Designing a nanobody against the regulatory protein ArsR

The target, the regulatory protein ArsR from Fluviicola, poses a mixed chemical problem. Its site combines aromatic rings on β-strands with polar, charged and aliphatic side chains on neighboring helices. A nanobody has to cover the greasy parts without leaving buried polar groups short of partners.

The target's sequence is: MRAIKPNNYTIEDFQVTIIGEAICHPARKRIVQLLKSNKNLTNTKLSKILNLSKPAITGHLLKLSEANIVDYKYTTHEFKIKLNTNGFNKMEQFIHEIKS

The starting nanobody's sequence is: QVQLQESGGGLVQAGGSLRLSCAASGTISYIVIMGWYRQAPGKERELVAGINSNGRTKYADSVKSRFTISRDNAKNTVYLQMNSLKPEDTAVYYCAAILLEDDGGPYWGQGTQVTVSS

Folding the sequences together gives this model.
């Protein structure tokens, strides 16, 4: 049985809060910053930099991917973890509205 | 280790349809992408379609609107529905799985032959 929620929330309310939940962990915040500054990071490199197990890094990347903050670029010979900065657009818009 | 088993290939006339299946077993909880690649004789293997763990899909331009990738999470199986097949789609089709913890390339299935006749 699903919990009953107020039905007055908009799609944008959920779009903003999904982003907040995705970065609501210090490791995920650090992963986003690292991916912004380094285009060749892998699970192994992130594991070393953050001193977290590879399964822990995988779990964090999956949460970021669920919010469309992380995506993957893949071809026959290449696999890369990619930051999708457009994944932050609704949060940026919200923050701008509040601060203006 | 991940084990991949393809099925559904065969001979079909142009304009026809086939549905490929790929069942994954083994250490599958870390698979972030499953997909289909194809290789025609004398050519390099190319990505046909991929689907990531949250359902986001990707297609080669040559197959967009004709092919649809999907998955059944309960069976750990991905499907490639191939409609409006053309002779140029003739190839061996390989299932592939990409795990984040393996920084290398994909795990490959054995491949299944798809032949489209005029």
């Amino acid at each position: 049985m699903r919990a009953i929620k107020p039905n007055n929330y908009t799609i944008e309310d959920f779009q903003v809060t999904i982003i907040g939940e995705a970065i609501c962990h210090p490791a995920r915040k650090r992963i986003v910053q690292l991916l912004k500054s380094n285009k060749n990071l892998t699970n192994t490199k992130l594991s070393k930099i953050l001193n977290l197990s590879k399964p822990a890094i995988t779990g964090h990347l999956l949460k970021l991917s669920e919010a469309n903050i992380v995506d993957y670029k893949y071809t026959t010979h290449e696999f890369k973890i990619k930051l999708n900065t457009n994944g932050f657009n609704k949060m940026e818009q919200f923050i701008h509205e509040i601060k203006s | 280790q991940v084990q991949l088993q393809e099925s559904g290939g065969g001979l079909v006339q142009a304009g026809g349809s086939l549905r490929l299946s790929c069942a994954a077993s083994g250490t599958i909880s870390y698979i972030v992408i499953m997909g289909w690649y194809r290789q025609a004789p004398g050519k390099e293997r190319e990505l046909v379609a991929g689907i990531n763990s949250n359902g986001r899909t990707k297609y080669a331009d040559s197959v967009k609107s004709r092919f649809t990738i999907s998955r059944d999470n309960a069976k750990n199986t991905v499907y490639l529905q191939m409609n409006s097949l053309k002779p140029e789609d003739t190839a061996v089709y390989y299932c592939a799985a990409i795990l984040l913890e393996d920084d290398g390339g994909p795990y490959w299935g054995q491949g299944t032959q798809v032949t489209v006749s005029s």

Every complex here is a computed model, and every binding outcome is a prediction drawn from those models, not a measurement. Residues are numbered sequentially along each chain, not by an antibody scheme. Each step edits the binder, starting from the best design so far, and is compared with that design.

Q: Binder I33, in the CDR1 loop, rests against target Y72, Y74 and F79. What does I33T do?

A: Predicted affinity falls, and the edit is dropped. The variant cannot be placed on the target with confidence, but a hydroxyl is plausibly a poor substitute for hydrocarbon among these rings.

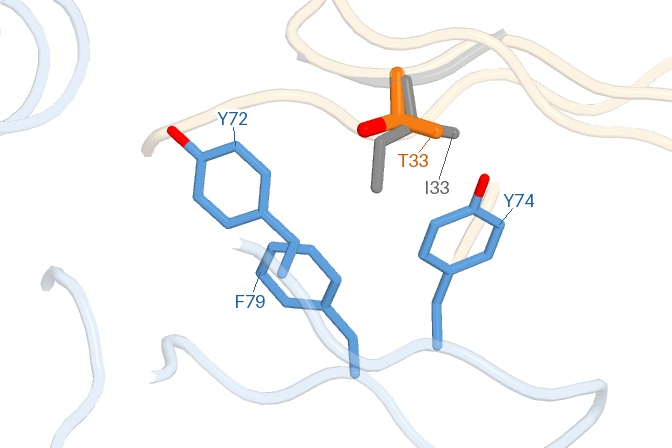
I33T is laid onto the earlier design's pose, with the old side chain gray, the new one orange and target Y72, Y74 and F79 blue. Here and below, any dashes link polar atoms that lie close in one sampled model; the discussion ignores those that don't recur across predictions.

Q: Binder L100, in CDR3, nestles among target T58, L61, Y72, F79 and I81. How does L100N fare?

A: It is expected to hurt, so leucine stays. No reliable pose emerges. Asparagine may give up leucine's packing without finding partners for its amide.

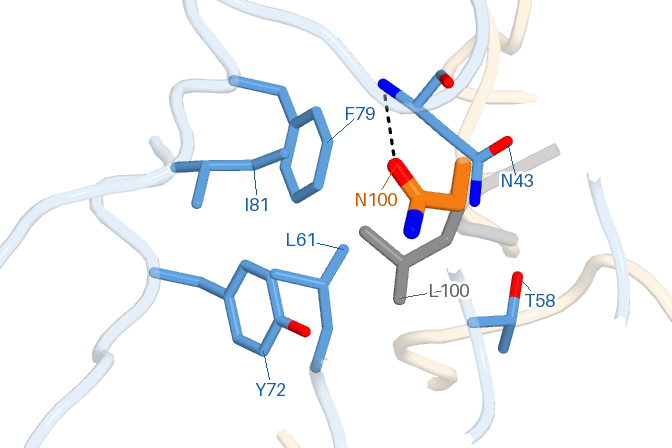
L100N is shown with target N43, T58, L61, Y72, F79 and I81.

Q: Binder R56, in CDR2, hydrogen-bonds to target N68. What follows from R56Y?

A: Predicted binding is weaker, and arginine is kept. The variant's placement is uncertain, but a rigid, neutral ring probably cannot reproduce the hydrogen bonding of a flexible, charged arginine.

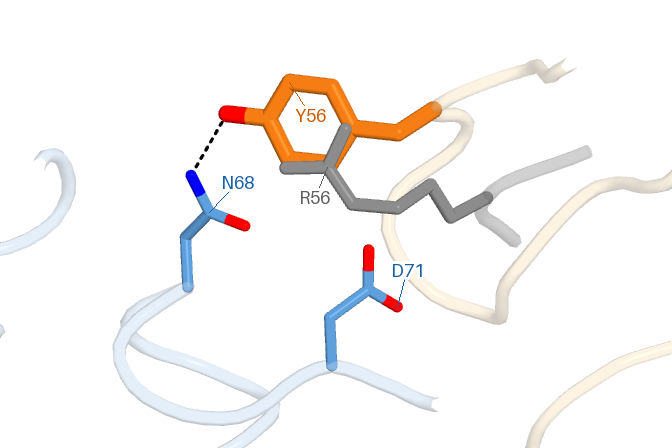
R56Y is shown beside target N68 and D71.

Q: I33L puts an isomer in place of the isoleucine touching target Y72, Y74 and F79. What happens?

A: Predicted affinity falls, so the starting design stands. There is no dependable pose to inspect. Since leucine is about as greasy as isoleucine, shape likely matters here, perhaps the branch next to the backbone.

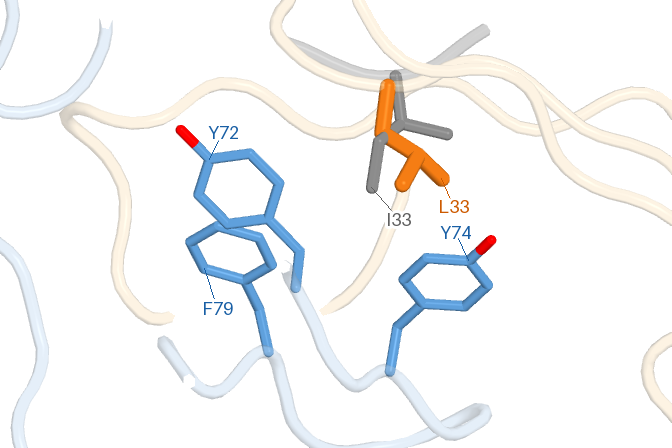
I33L is shown against target Y72, Y74 and F79.

Q: Binder I33 touches those same rings, and I98 in CDR3 touches target F79. What does I33V/I98F do?

A: Predicted binding is stronger, and both edits are carried forward. V33 keeps target Y72 and Y74, while F98 meets Y74 as well as F79. The hydrogen bond to target T44 passes from binder D103 to D102. The new ring may fill the aromatic patch better, though this step cannot divide the credit.

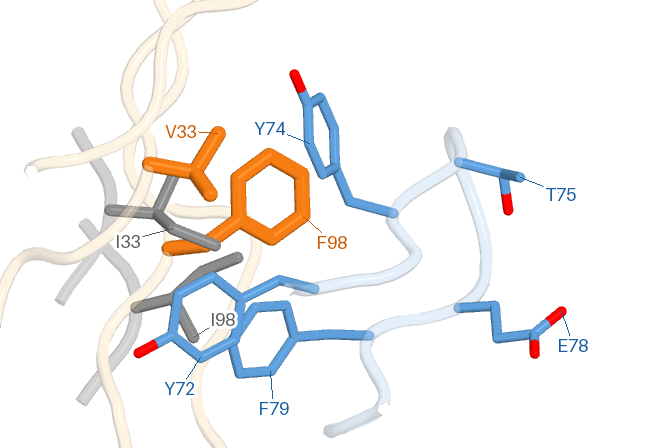
I33V/I98F is shown with target Y72, Y74, T75, E78 and F79.

Q: Binder V32, in CDR1, lies against target Y72 and F79. What is the effect of V32T?

A: It is expected to help, and it joins the best design so far. T32 touches the same rings. Elsewhere, binder K58 gains a hydrogen bond to the backbone of target Y72, binder L100 and E101 gain contact with target Y72 and K54 respectively, and binder D102 leaves target T44. Threonine is shaped like valine but more polar, and may let the loops settle differently.

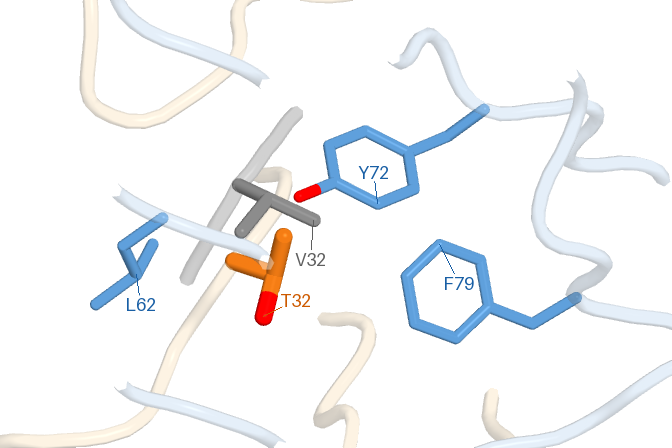
V32T is shown with target L62, Y72 and F79.

Q: Binder S53, in CDR2, grazes target L62, while L100 contacts target N43, T58, L61, Y72, F79 and I81. What comes of S53M/L100S?

A: Predicted affinity is about the same, and neither edit is adopted. M53 finds no lasting contact. S100 still touches target T58 and hydrogen-bonds to it and to N43, while binder N54 and D103 lose bonds to the target backbone. The new hydrogen bonds may offset the losses, although serine is not tested alone.

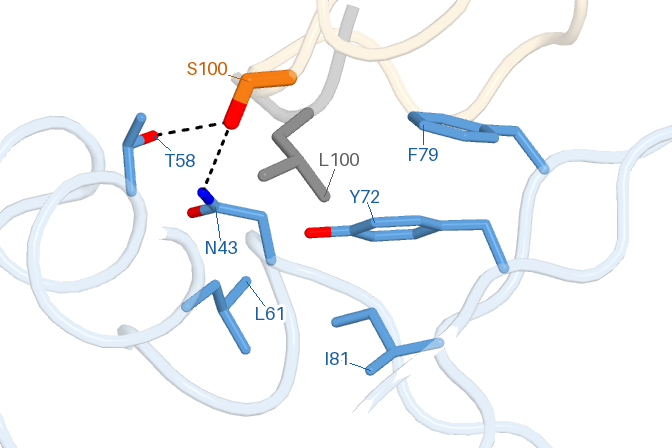
L100S is shown with target N43, T58, L61, Y72, F79 and I81.

Q: Binder D103, in CDR3, touches target T42 and T44, hydrogen-bonding to the T44 side chain and the backbone of N43 and T44. What does D103N change?

A: Predicted binding weakens, and aspartate stays. N103 has no stable hold on the target, and binder E101 slips off target P55. Target N43 and T44 appear to begin a helix, where exposed backbone NH groups would favor a negative carboxylate over a neutral amide.

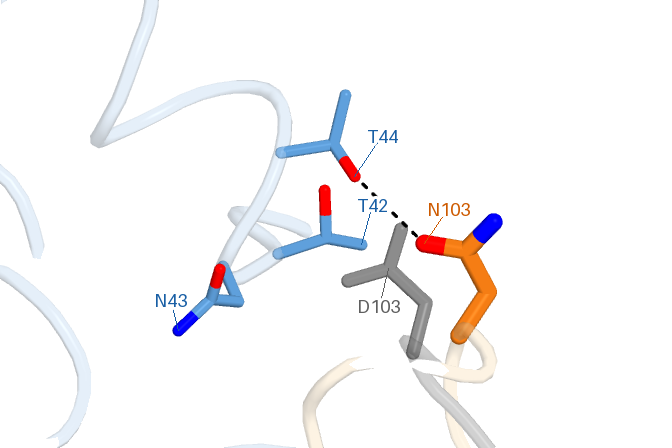
D103N is shown beside target T42, N43 and T44.

Q: Binder E101, in CDR3, leans on target K54 and P55. How does E101W fare?

A: Predicted affinity falls sharply, and the edit is discarded. W101 touches target K54 and hydrogen-bonds to it through its own backbone, but no longer meets P55, and binder L100 loses target N43. The bulky ring may displace the loop, and it also removes a negative charge near a lysine.

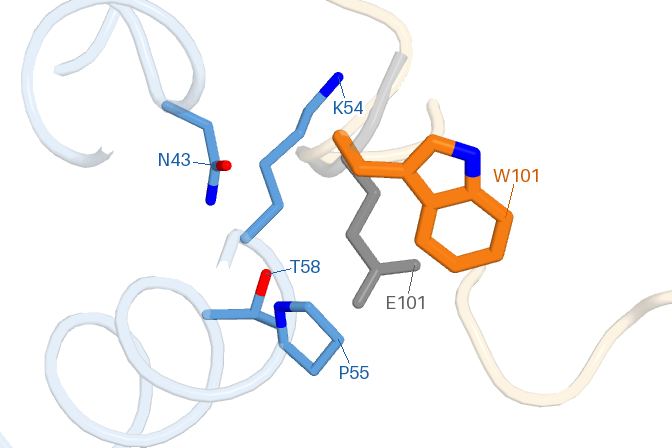
E101W is shown with target N43, K54, P55 and T58.

Q: D103L replaces the aspartate lying along target T42, N43 and T44 with a similarly branched hydrocarbon. What is the result?

A: It is expected to hurt badly, so D103 remains. L103 reaches target T42 and F79 but makes no hydrogen bonds, and binder E101 loses target K54 and P55. Greasy contact apparently cannot repay the loss of this polar anchor.

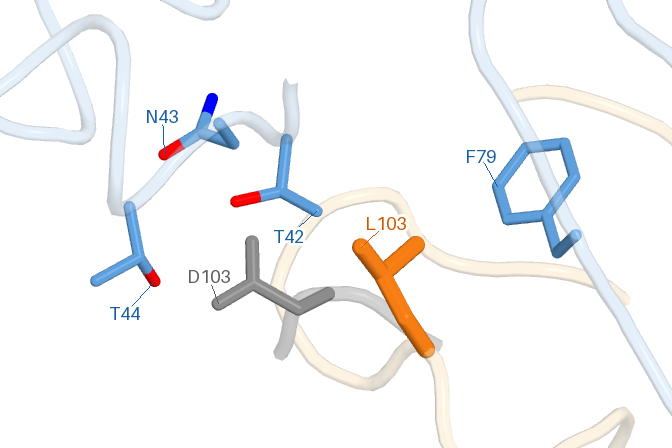
D103L is shown with target T42, N43, T44 and F79.

Q: Binder T32 touches target Y72 and F79, and binder F98 touches target Y74 and F79. What does T32V/F98L do?

A: Predicted binding is much weaker, and both edits are dropped. Each new residue keeps the same partners, but binder K58 loses its bond to the backbone of target Y72, and the contacts of binder framework residues Y37 and R45 shift. Undoing V32T and removing the ring could both contribute.

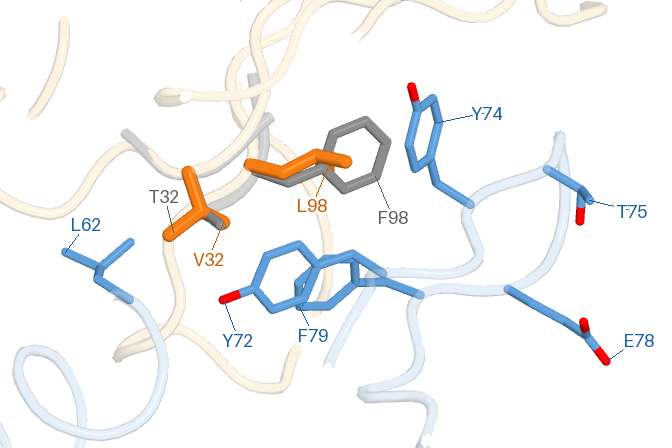
T32V/F98L is shown with target L62, Y72, Y74, T75, E78 and F79.

Q: E101Y sets a phenol ring where glutamate meets target K54 and P55. How does it compare?

A: Predicted affinity falls, and glutamate is retained. Y101 keeps both contacts, yet binder L100 loses target N43 and binder D103 no longer lies against target T44. As with tryptophan, lost charge or a disturbed loop could be responsible.

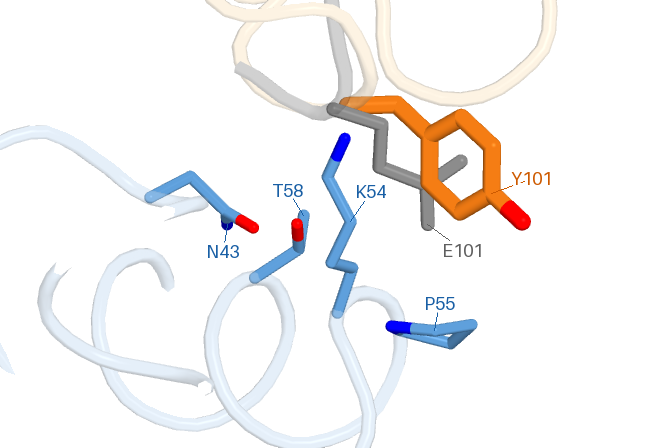
E101Y is shown with target N43, K54, P55 and T58.

Q: Binder F98 sits against target Y74 and F79. What happens with F98I alone?

A: Predicted affinity drops steeply, so phenylalanine stays. I98 touches both rings, but binder T32 loses target F79, and binder Y37 loses its contacts with target Y74 and T76. An aromatic residue at 98 seems to support the surrounding interface, which suggests that it contributes to the gain from I33V/I98F.

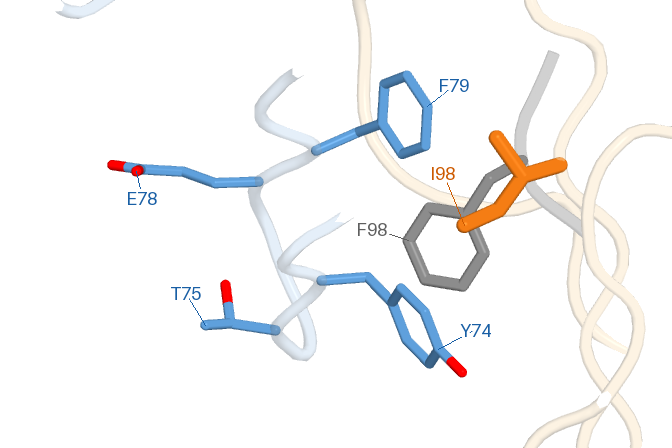
F98I is shown with target Y74, T75, E78 and F79.

Q: Binder N54, in CDR2, hydrogen-bonds to the side chain and backbone of target S65, while L100 sits among target N43, T58, L61, Y72, F79 and I81. What follows from N54S/L100W?

A: The pair is expected to hurt greatly and is set aside. The modelled complex is too uncertain to read. Serine may be too short to reach, tryptophan may be too large to fit, or both.

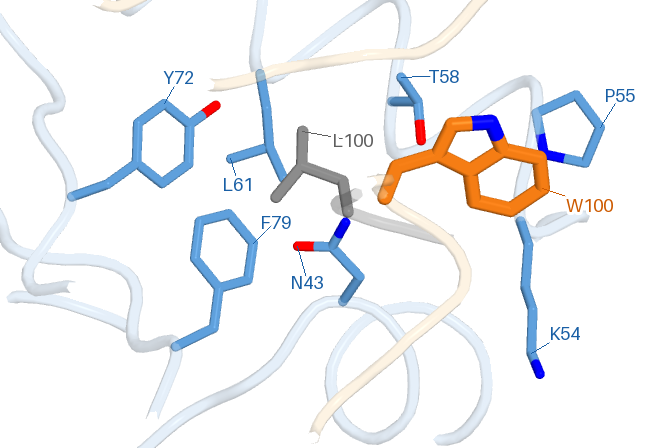
L100W is shown with target N43, K54, P55, T58, L61, Y72 and F79.

Q: Binder V33 contacts target Y72 and Y74. What does V33A do?

A: Predicted binding is far weaker, and valine is kept. No trustworthy pose results. Taken with threonine and leucine, alanine suggests that this position needs a side chain that is both nonpolar and β-branched.

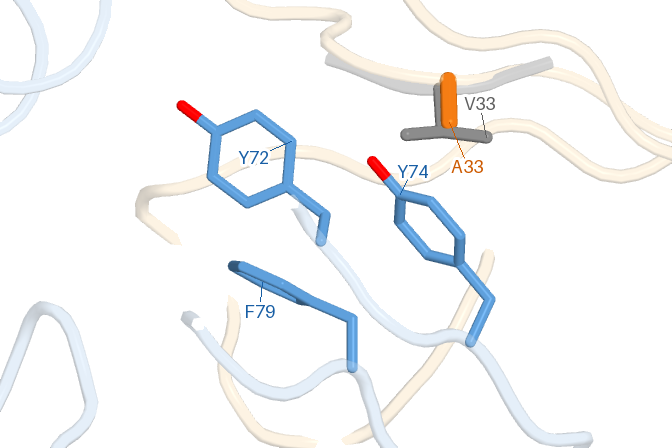
V33A is shown against target Y72, Y74 and F79.

Q: Binder N52, in CDR2, only brushes target S65, D71 and Y72, while D103 hydrogen-bonds to target N43 and T44. How does N52W/D103L fare?

A: Predicted affinity falls a long way, and neither edit survives. The variant has no well-defined placement. D103L is already very costly alone, so little can be inferred about tryptophan at 52, except that it brings no rescue.

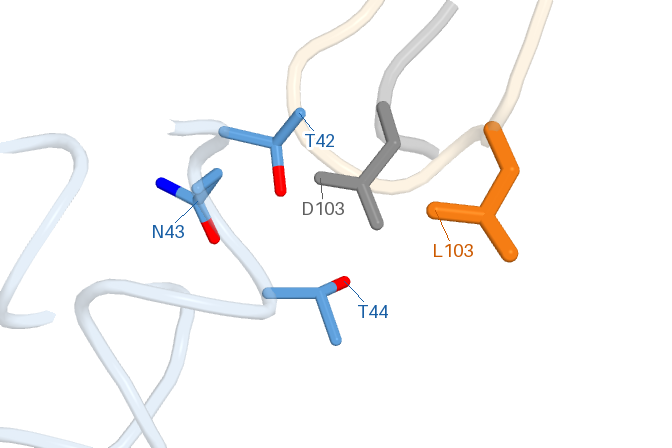
D103L is laid onto the earlier design's pose beside target T42, N43 and T44.

Q: L100I moves a branch of the leucine that touches target N43, T58, L61, Y72, F79 and I81. What is the effect?

A: Predicted binding is essentially unchanged, and leucine stays. I100 gives up target L61 and Y72, and binder D103 loses its bond to the backbone of target N43. Meanwhile binder E101 gains hydrogen bonds to target K54 and T58, so the changes may cancel.

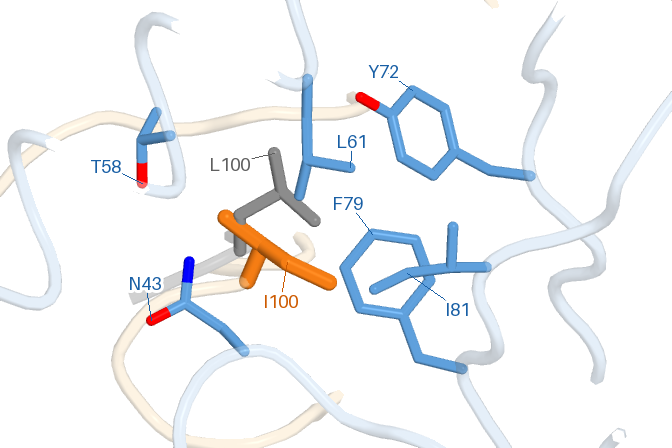
L100I is shown with target N43, T58, L61, Y72, F79 and I81.

Q: F98Y adds a hydroxyl to the ring resting on target Y74 and F79. What does it do?

A: Predicted affinity rises, and the edit is kept. Y98 holds both ring contacts and adds a hydrogen bond to the backbone of target T75. That bond plausibly outweighs those lost from binder Y37 and D103 to the backbone of target Y74 and N43, respectively.

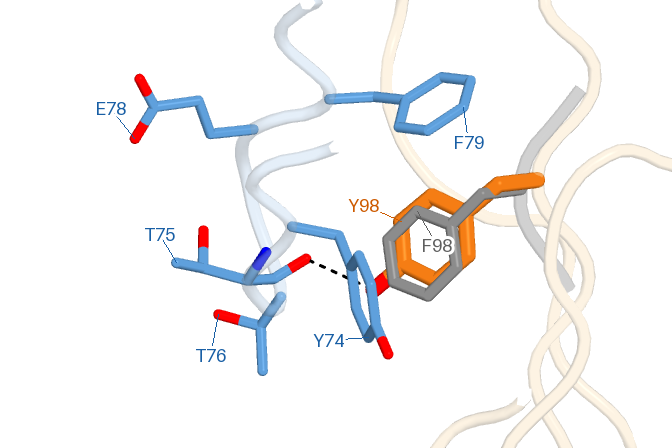
F98Y is shown with target Y74, T75, T76, E78 and F79.

The best design overall is V32T/I33V/I98Y. Its predicted binding is far stronger than that of the starting nanobody, and its interface is modelled with moderate confidence.

Its sequence is: QVQLQESGGGLVQAGGSLRLSCAASGTISYITVMGWYRQAPGKERELVAGINSNGRTKYADSVKSRFTISRDNAKNTVYLQMNSLKPEDTAVYYCAAYLLEDDGGPYWGQGTQVTVSS

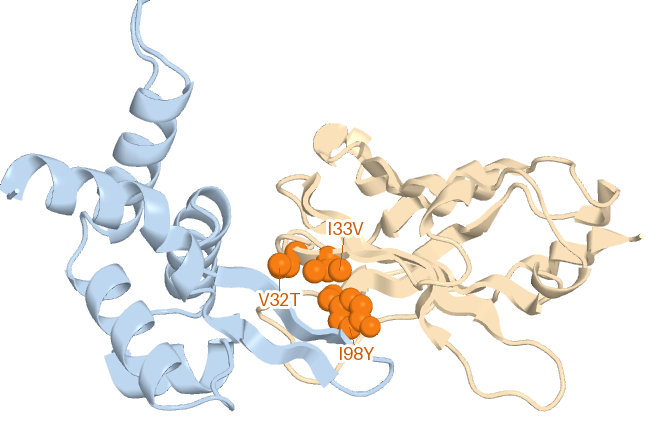
The whole final complex is shown with the target pale blue, the binder pale orange and the side chains that differ from the start as orange spheres.

The predictions favor a binder that fits closely over target Y72, Y74 and F79. On the binder, this means an aromatic ring at 98, preferably a tyrosine that can also bond to the target backbone, a nonpolar β-branched residue at 33, and threonine over valine at 32. Leucine and isoleucine serve about equally at 100, where a serine that finds hydrogen bonds may also be tolerated.

Around that center, the predictions favor keeping the binder's charged residues: aspartate at 103 against target T42 to T44, glutamate at 101 beside target K54, and arginine at 56, which in the final model bonds to target N68 and forms a salt bridge with D71. They argue against aliphatic residues at 98, alanine, threonine or leucine at 33, asparagine at 100, aromatic rings at 56 or 101, and neutral replacements for the aspartate at 103.